Engineer: The starting design is a 63-residue minibinder against an ArnR1-like winged helix-turn-helix domain-containing protein from a Thorarchaeota archaeon.

Target: MSEKEKLYKAIERAGLGDGLIGRSHGLILEALTTGDFCKSEIFDKVKGKNYLTAPQQVIRATDQLVEIGAVKAVGKRKTEYAEIGEEEEVYSITDRGRILLEDLRAKFSTFER

Starting design: SEEERRRARKLLRRVERQGDPEKLAYVVYRLIRFFANSDDPEDRRFLRYLIRRYAYLLRIIAQ

How does it sit?

Analyst: Binder helix 2 lies against the target's Ser40, Phe43, Pro55, Gln56, Ile59 and Tyr81. Helix 1 meets the acidic target loop around Glu80 to Ile84, and helix 3 touches target Ala54. All structures and outcomes here come from comparing computed models, not from measurements.

Engineer: True or false: L11Q with V27L strengthens binding to the target.

Analyst: False; predicted binding gets weaker. In the parent sequence, our best design so far, binder Leu11 in helix 1 and Val27 in helix 2 both rest against target Tyr81, with Leu11 also touching Glu80. The variant has no reliable placement, so added polarity at 11 or extra bulk at 27 could be responsible.

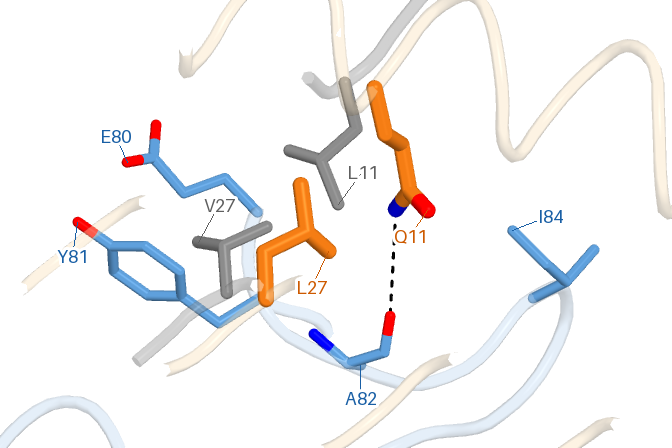
L11Q and V27L near target Glu80, Tyr81, Ala82 and Ile84, with old side chains gray, new ones orange and target residues blue. In every panel, a dashed line is a polar contact in that particular model; some don't hold up in repeat predictions, and the text doesn't count them.

Engineer: Is binding worse or better with Y29R?

Analyst: Much worse, as modelled. Binder Tyr29 in helix 2 covers target Pro55, Gln56 and Ile59, and with arginine the binding mode becomes uncertain. A flexible, charged chain probably suits this uncharged patch less than a flat ring does.

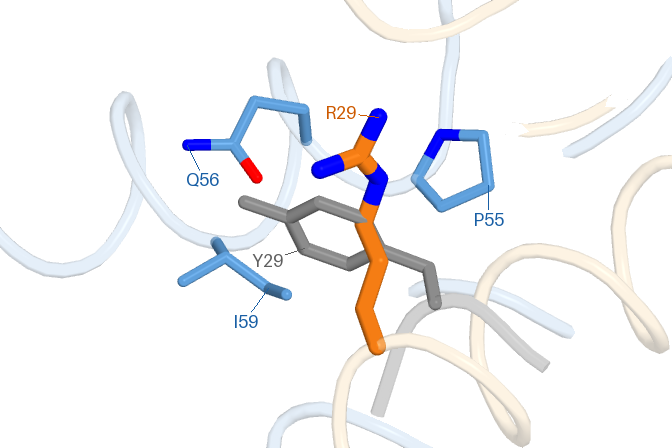
Y29R beside target Pro55, Gln56 and Ile59.

Engineer: What's the binding verdict on L31Y?

Analyst: Unfavorable: weaker predicted binding. Binder Leu31 in helix 2 meets target Ile84, a pairing of two greasy side chains. The larger tyrosine may not fit there, though the variant's position is too doubtful to show a clash.

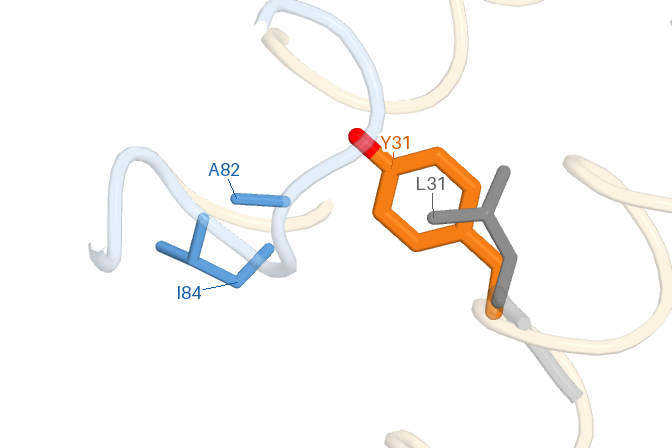
L31Y near target Ala82 and Ile84.

Engineer: Would the binder bind better or worse after Y29S?

Analyst: Worse, in the prediction, though less so than with arginine. Again no dependable complex emerges. Serine keeps a hydroxyl but is presumably too short to cover target Pro55, Gln56 and Ile59.

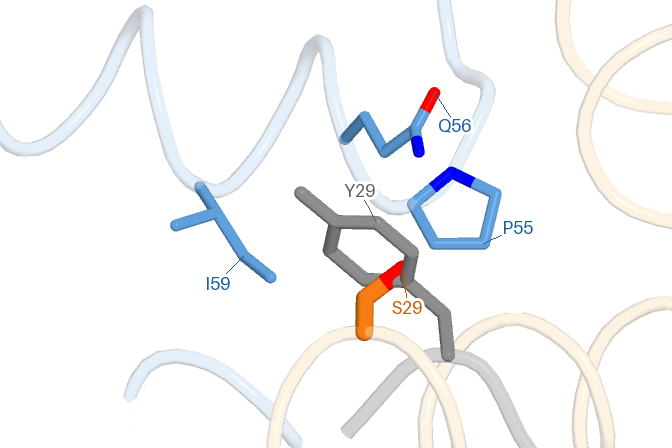
Y29S with target Pro55, Gln56 and Ile59.

Engineer: Does K23M make this a weaker binder?

Analyst: No, a stronger one by prediction, and it becomes the parent sequence. Binder Lys23 in helix 2 forms salt bridges with target Asp44 and Glu80. Methionine gives those up and nestles against target Phe43, Asp44, Lys47 and Tyr81. Binder Val15 and Gln18 also gain contact with Tyr81, and Arg14 with Glu80. Exposed salt bridges compete with water, so nonpolar packing between the aromatic rings may be worth more.

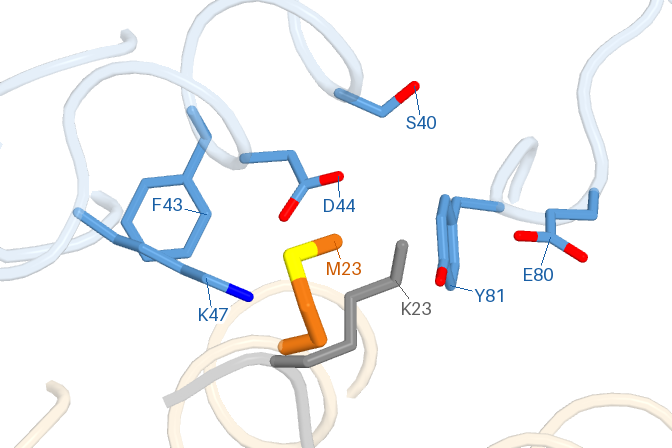
K23M among target Ser40, Phe43, Asp44, Lys47, Glu80 and Tyr81.

Engineer: Label the R14S variant as gain, loss, or neutral for binding.

Analyst: Neutral, as computed, so Arg14 stays. This helix 1 residue makes a salt bridge and a backbone hydrogen bond with target Glu80, while serine makes no lasting contact. Binder Gln18 picks up a hydrogen bond to Glu80, which may compensate.

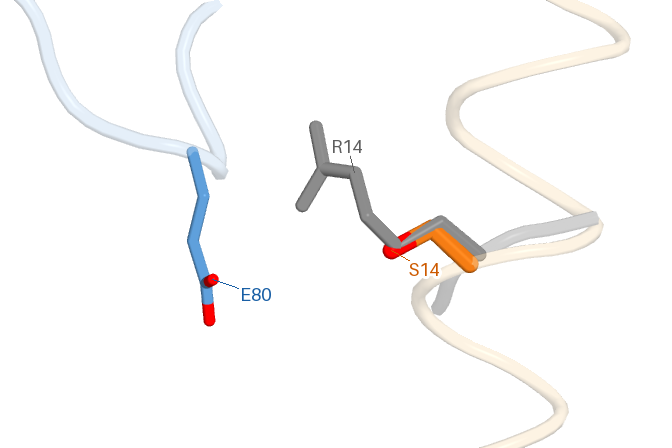
R14S next to target Glu80.

Engineer: True or false: E22Y strengthens binding.

Analyst: True, predicted binding improves, and the swap is kept. Binder Glu22 in helix 2 leans on target Phe43 and Lys47. Tyrosine holds both and reaches Gly48, although binder Leu31 loses contact with target Glu83. A ring likely covers the phenylalanine and the lysine's hydrocarbon stem better than a carboxylate can.

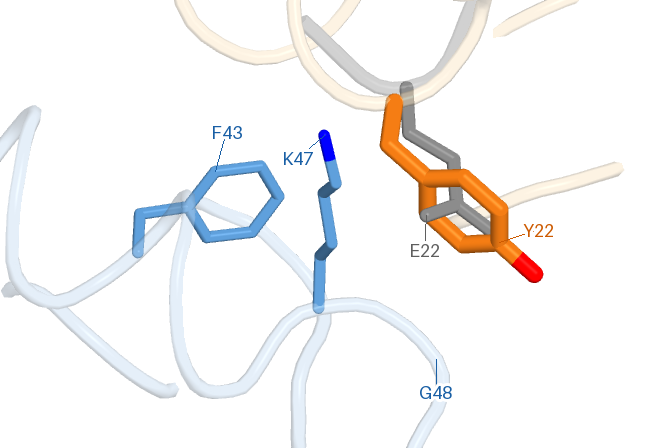
E22Y against target Phe43, Lys47 and Gly48.

Engineer: Is binding worse or better with R14K and Y26S together?

Analyst: Far worse in the model, with no trustworthy placement. In the parent sequence, binder Arg14 hydrogen-bonds to the backbone of target Glu80. Binder Tyr26, central in helix 2, lies among target Lys39, Ser40, Phe43, Pro55 and Ile59 and bonds to Ser40's backbone. Since position 14 tolerates serine, losing the ring is the likelier cause, though Y26S isn't tested alone.

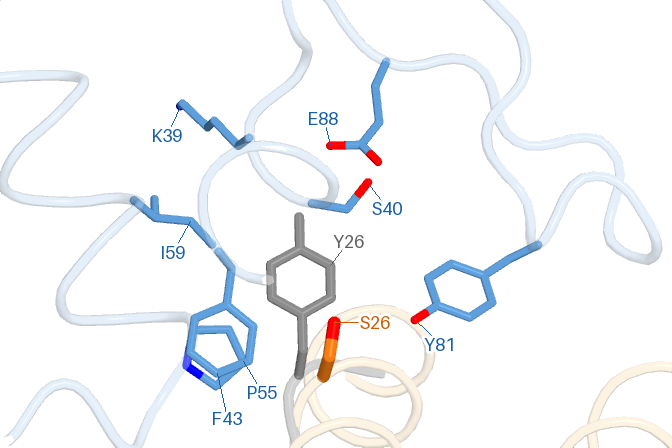
Y26S amid target Lys39, Ser40, Phe43, Pro55, Ile59, Tyr81 and Glu88.

Engineer: What's the verdict on Y29R in the current parent sequence?

Analyst: Strongly unfavorable: much weaker predicted binding. Binder Tyr29 still covers target Pro55, Gln56 and Ile59, and arginine again leaves the docking unresolved. The gains at 22 and 23 apparently cannot make up for that patch.

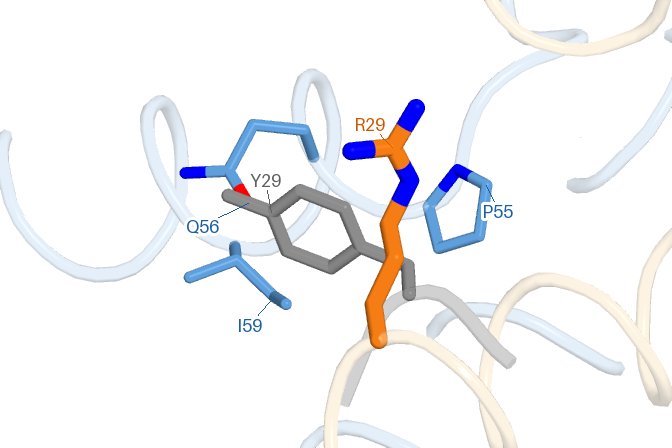
Y29R facing target Pro55, Gln56 and Ile59.

Engineer: Would it bind better or worse after A8L with A62Y?

Analyst: Much worse, the prediction says. In binder helix 1, Ala8 only grazes target Ile84. Leucine settles against it, while binder Phe34 loses its own contact there. Neither alanine nor tyrosine at 62, in helix 3, engages the target consistently. Leucine may displace Phe34, but these contacts don't explain so large a drop.

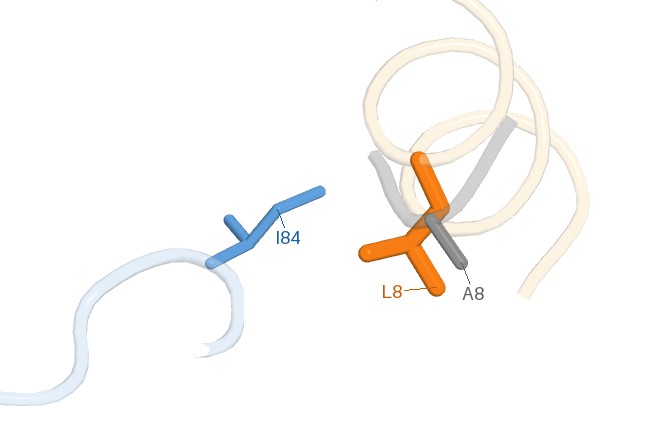
A8L beside target Ile84.

Engineer: Does Y29L with R30M make it a weaker binder?

Analyst: Yes, it is expected to be weaker. Leucine at binder position 29 retains target Pro55 and Gln56 but loses Ile59. Next door, binder Arg30 touches Ile59 and forms a salt bridge with target Glu83, whereas methionine only brushes Ile59. Thinner coverage at 29 fits the other swaps there, but either change could contribute.

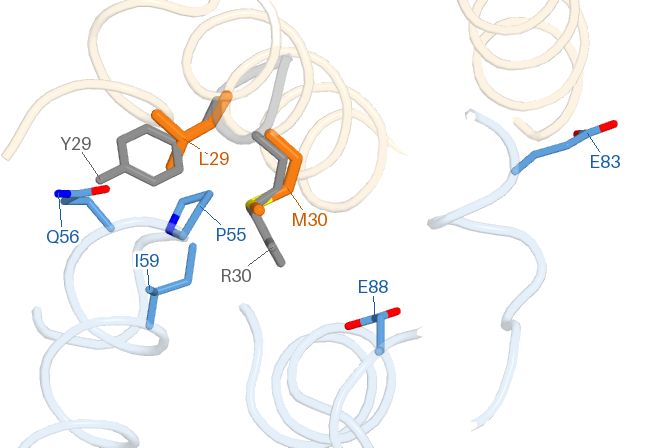
Y29L and R30M with target Pro55, Gln56, Ile59, Glu83 and Glu88.

Engineer: Is F34W a gain, a loss, or neutral?

Analyst: Neutral for predicted binding, so the parent sequence stands. Binder Phe34 in helix 2 rests on target Ile84, and tryptophan extends to Glu86 as well. More ring surface against an acidic side chain seems to add little.

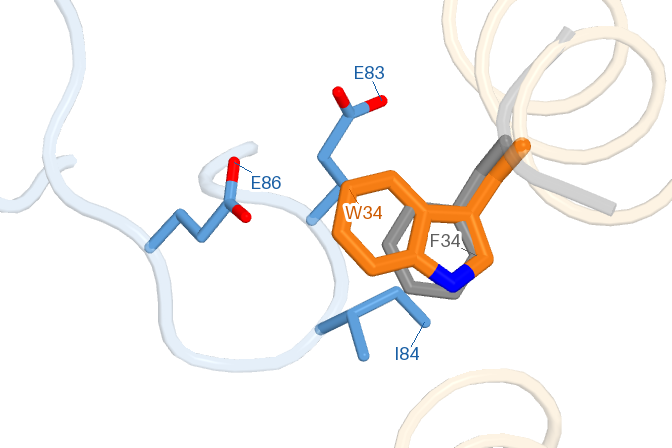
F34W near target Glu83, Ile84 and Glu86.

Engineer: True or false: Q18R with L58M strengthens binding.

Analyst: True, according to the model, and both carry forward. In binder helix 1, Gln18's hydrogen bond to target Tyr81 gives way to an arginine salt bridge with Glu80. In helix 3, Leu58 has no persistent contact, but methionine reaches target Ala54 and Pro55. Binder Arg7 also gains a bond to target Glu83's backbone, Tyr22 reaches Thr53, and Met23 reaches Ser40. Charge pairing and flexible nonpolar packing could both help; their shares are unknown.

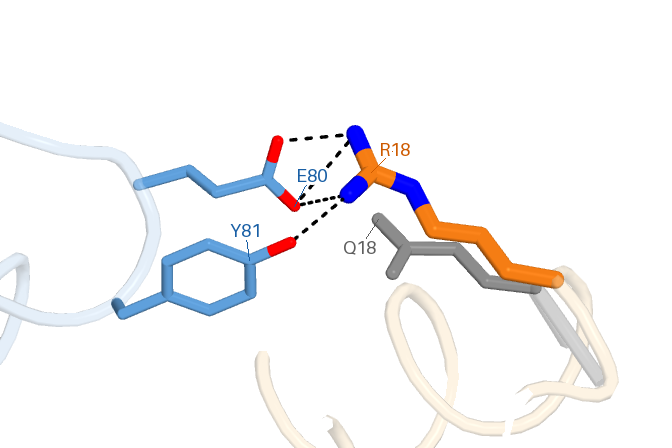
Q18R beside target Glu80 and Tyr81.

Engineer: Is binding worse or better with A62N?

Analyst: Neither; the prediction is about unchanged, and the swap is not kept. Unlike Ala62, asparagine at this end of the binder hydrogen-bonds to target Thr53. Binder Arg7 meanwhile loses its bond to target Glu83's backbone, so the two changes may cancel.

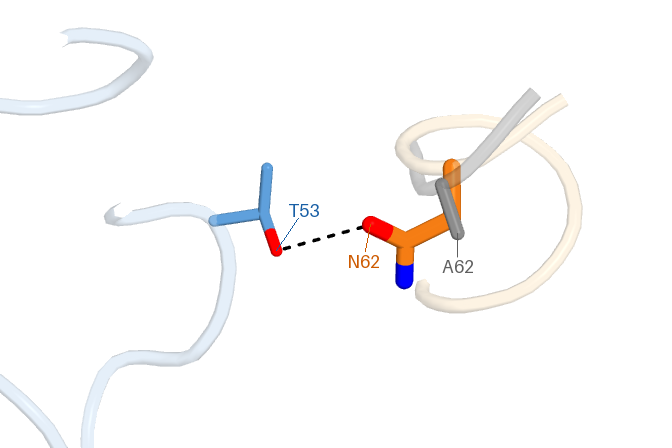
A62N next to target Thr53.

Engineer: What's the binding verdict on Y26W with F34K?

Analyst: Favorable: stronger computed binding, and the pair joins the parent sequence. Binder Trp26 keeps tyrosine's packing with target Lys39, Ser40, Phe43, Pro55 and Ile59, but drops the Tyr81 contact and the hydrogen bonds to Ser40 and Glu88. Binder Lys34 exchanges phenylalanine's contacts with target Ile84 and Gly85 for salt bridges to Glu83 and Glu86. Along that loop, binder Leu11 gains Tyr81, Ala82 and Glu83, while Arg7 and Arg14 lose contacts. A broad ring and a complementary charge both plausibly fit, but neither is isolated.

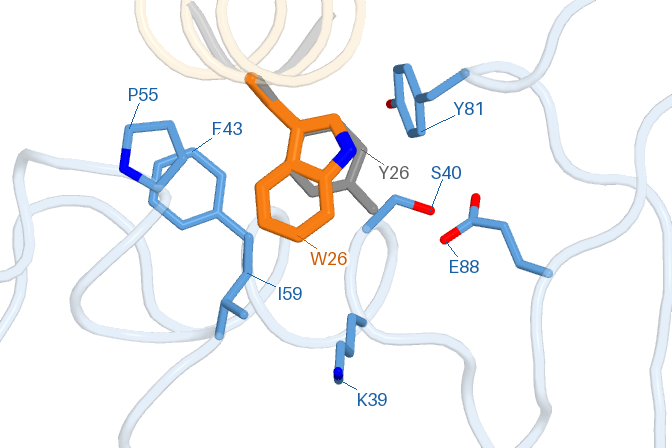
Y26W among target Lys39, Ser40, Phe43, Pro55, Ile59, Tyr81 and Glu88.

Engineer: Would it bind better or worse after R30I with A62N?

Analyst: Better, as predicted, and both are kept. Binder Arg30 here forms a salt bridge with target Glu88, whereas isoleucine just skims Ile59. Binder Asn62 again adds a hydrogen bond to target Thr53. A62N alone is neutral in an earlier parent sequence, so the gain may depend on R30I or the changed surroundings. The contacts don't settle it.

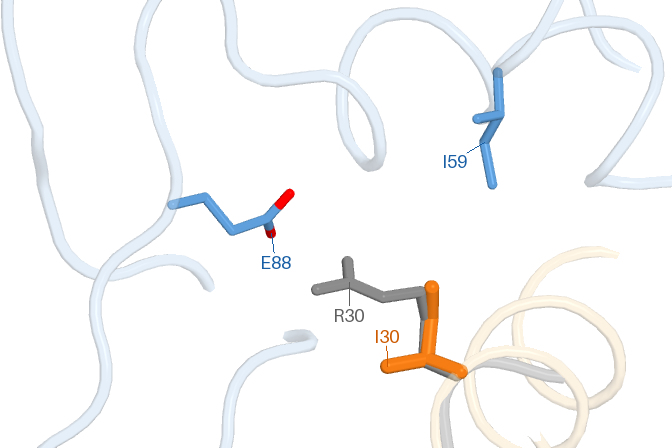
R30I near target Ile59 and Glu88.

Engineer: Which design is best overall?

Analyst: That last variant, carrying Q18R, E22Y, K23M, Y26W, R30I, F34K, L58M and A62N. Its predicted binding is far better than the starting design's, and its interface is modelled with confidence.

Final design: SEEERRRARKLLRRVERRGDPYMLAWVVYILIRKFANSDDPEDRRFLRYLIRRYAYLMRIINQ

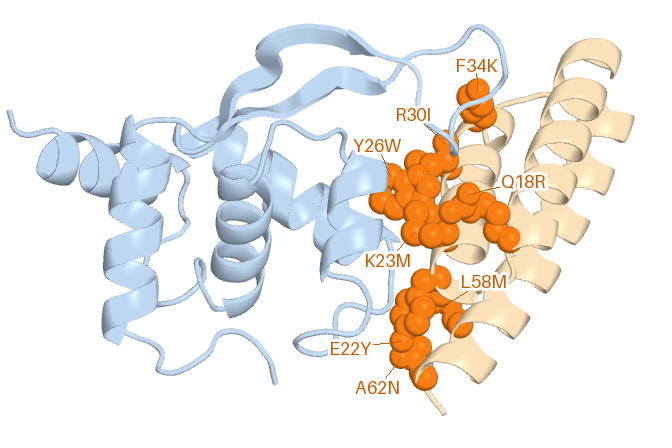
The whole final complex, with the target pale blue, the binder pale orange and side chains that differ from the start as orange spheres.

Engineer: What does this target want from a binder?

Analyst: The predictions favor an aromatic and nonpolar face on binder helix 2. That means tyrosine at 22 over target Phe43 and Lys47, methionine at 23 between Phe43 and Tyr81, a large ring at 26 among Phe43, Pro55 and Ile59, and tyrosine at 29 over Pro55, Gln56 and Ile59. Binder Leu11 and Val27 support this against target Tyr81.

At the rim, the favored designs offer positive charge to the acidic loop, with binder Arg18 facing target Glu80 and Lys34 facing Glu83 and Glu86. Helix 3 adds Met58 on target Ala54 and Asn62 at Thr53. These all arrive in paired swaps, so their individual value is less certain.

The predictions argue against replacing binder Tyr29, especially with arginine, against tyrosine at 31, and probably against shrinking 26. The pairs L11Q with V27L and A8L with A62Y also fare poorly. Salt bridges need not all be preserved, since those at binder positions 14, 23 and 30 can go without a predicted loss in the right surroundings.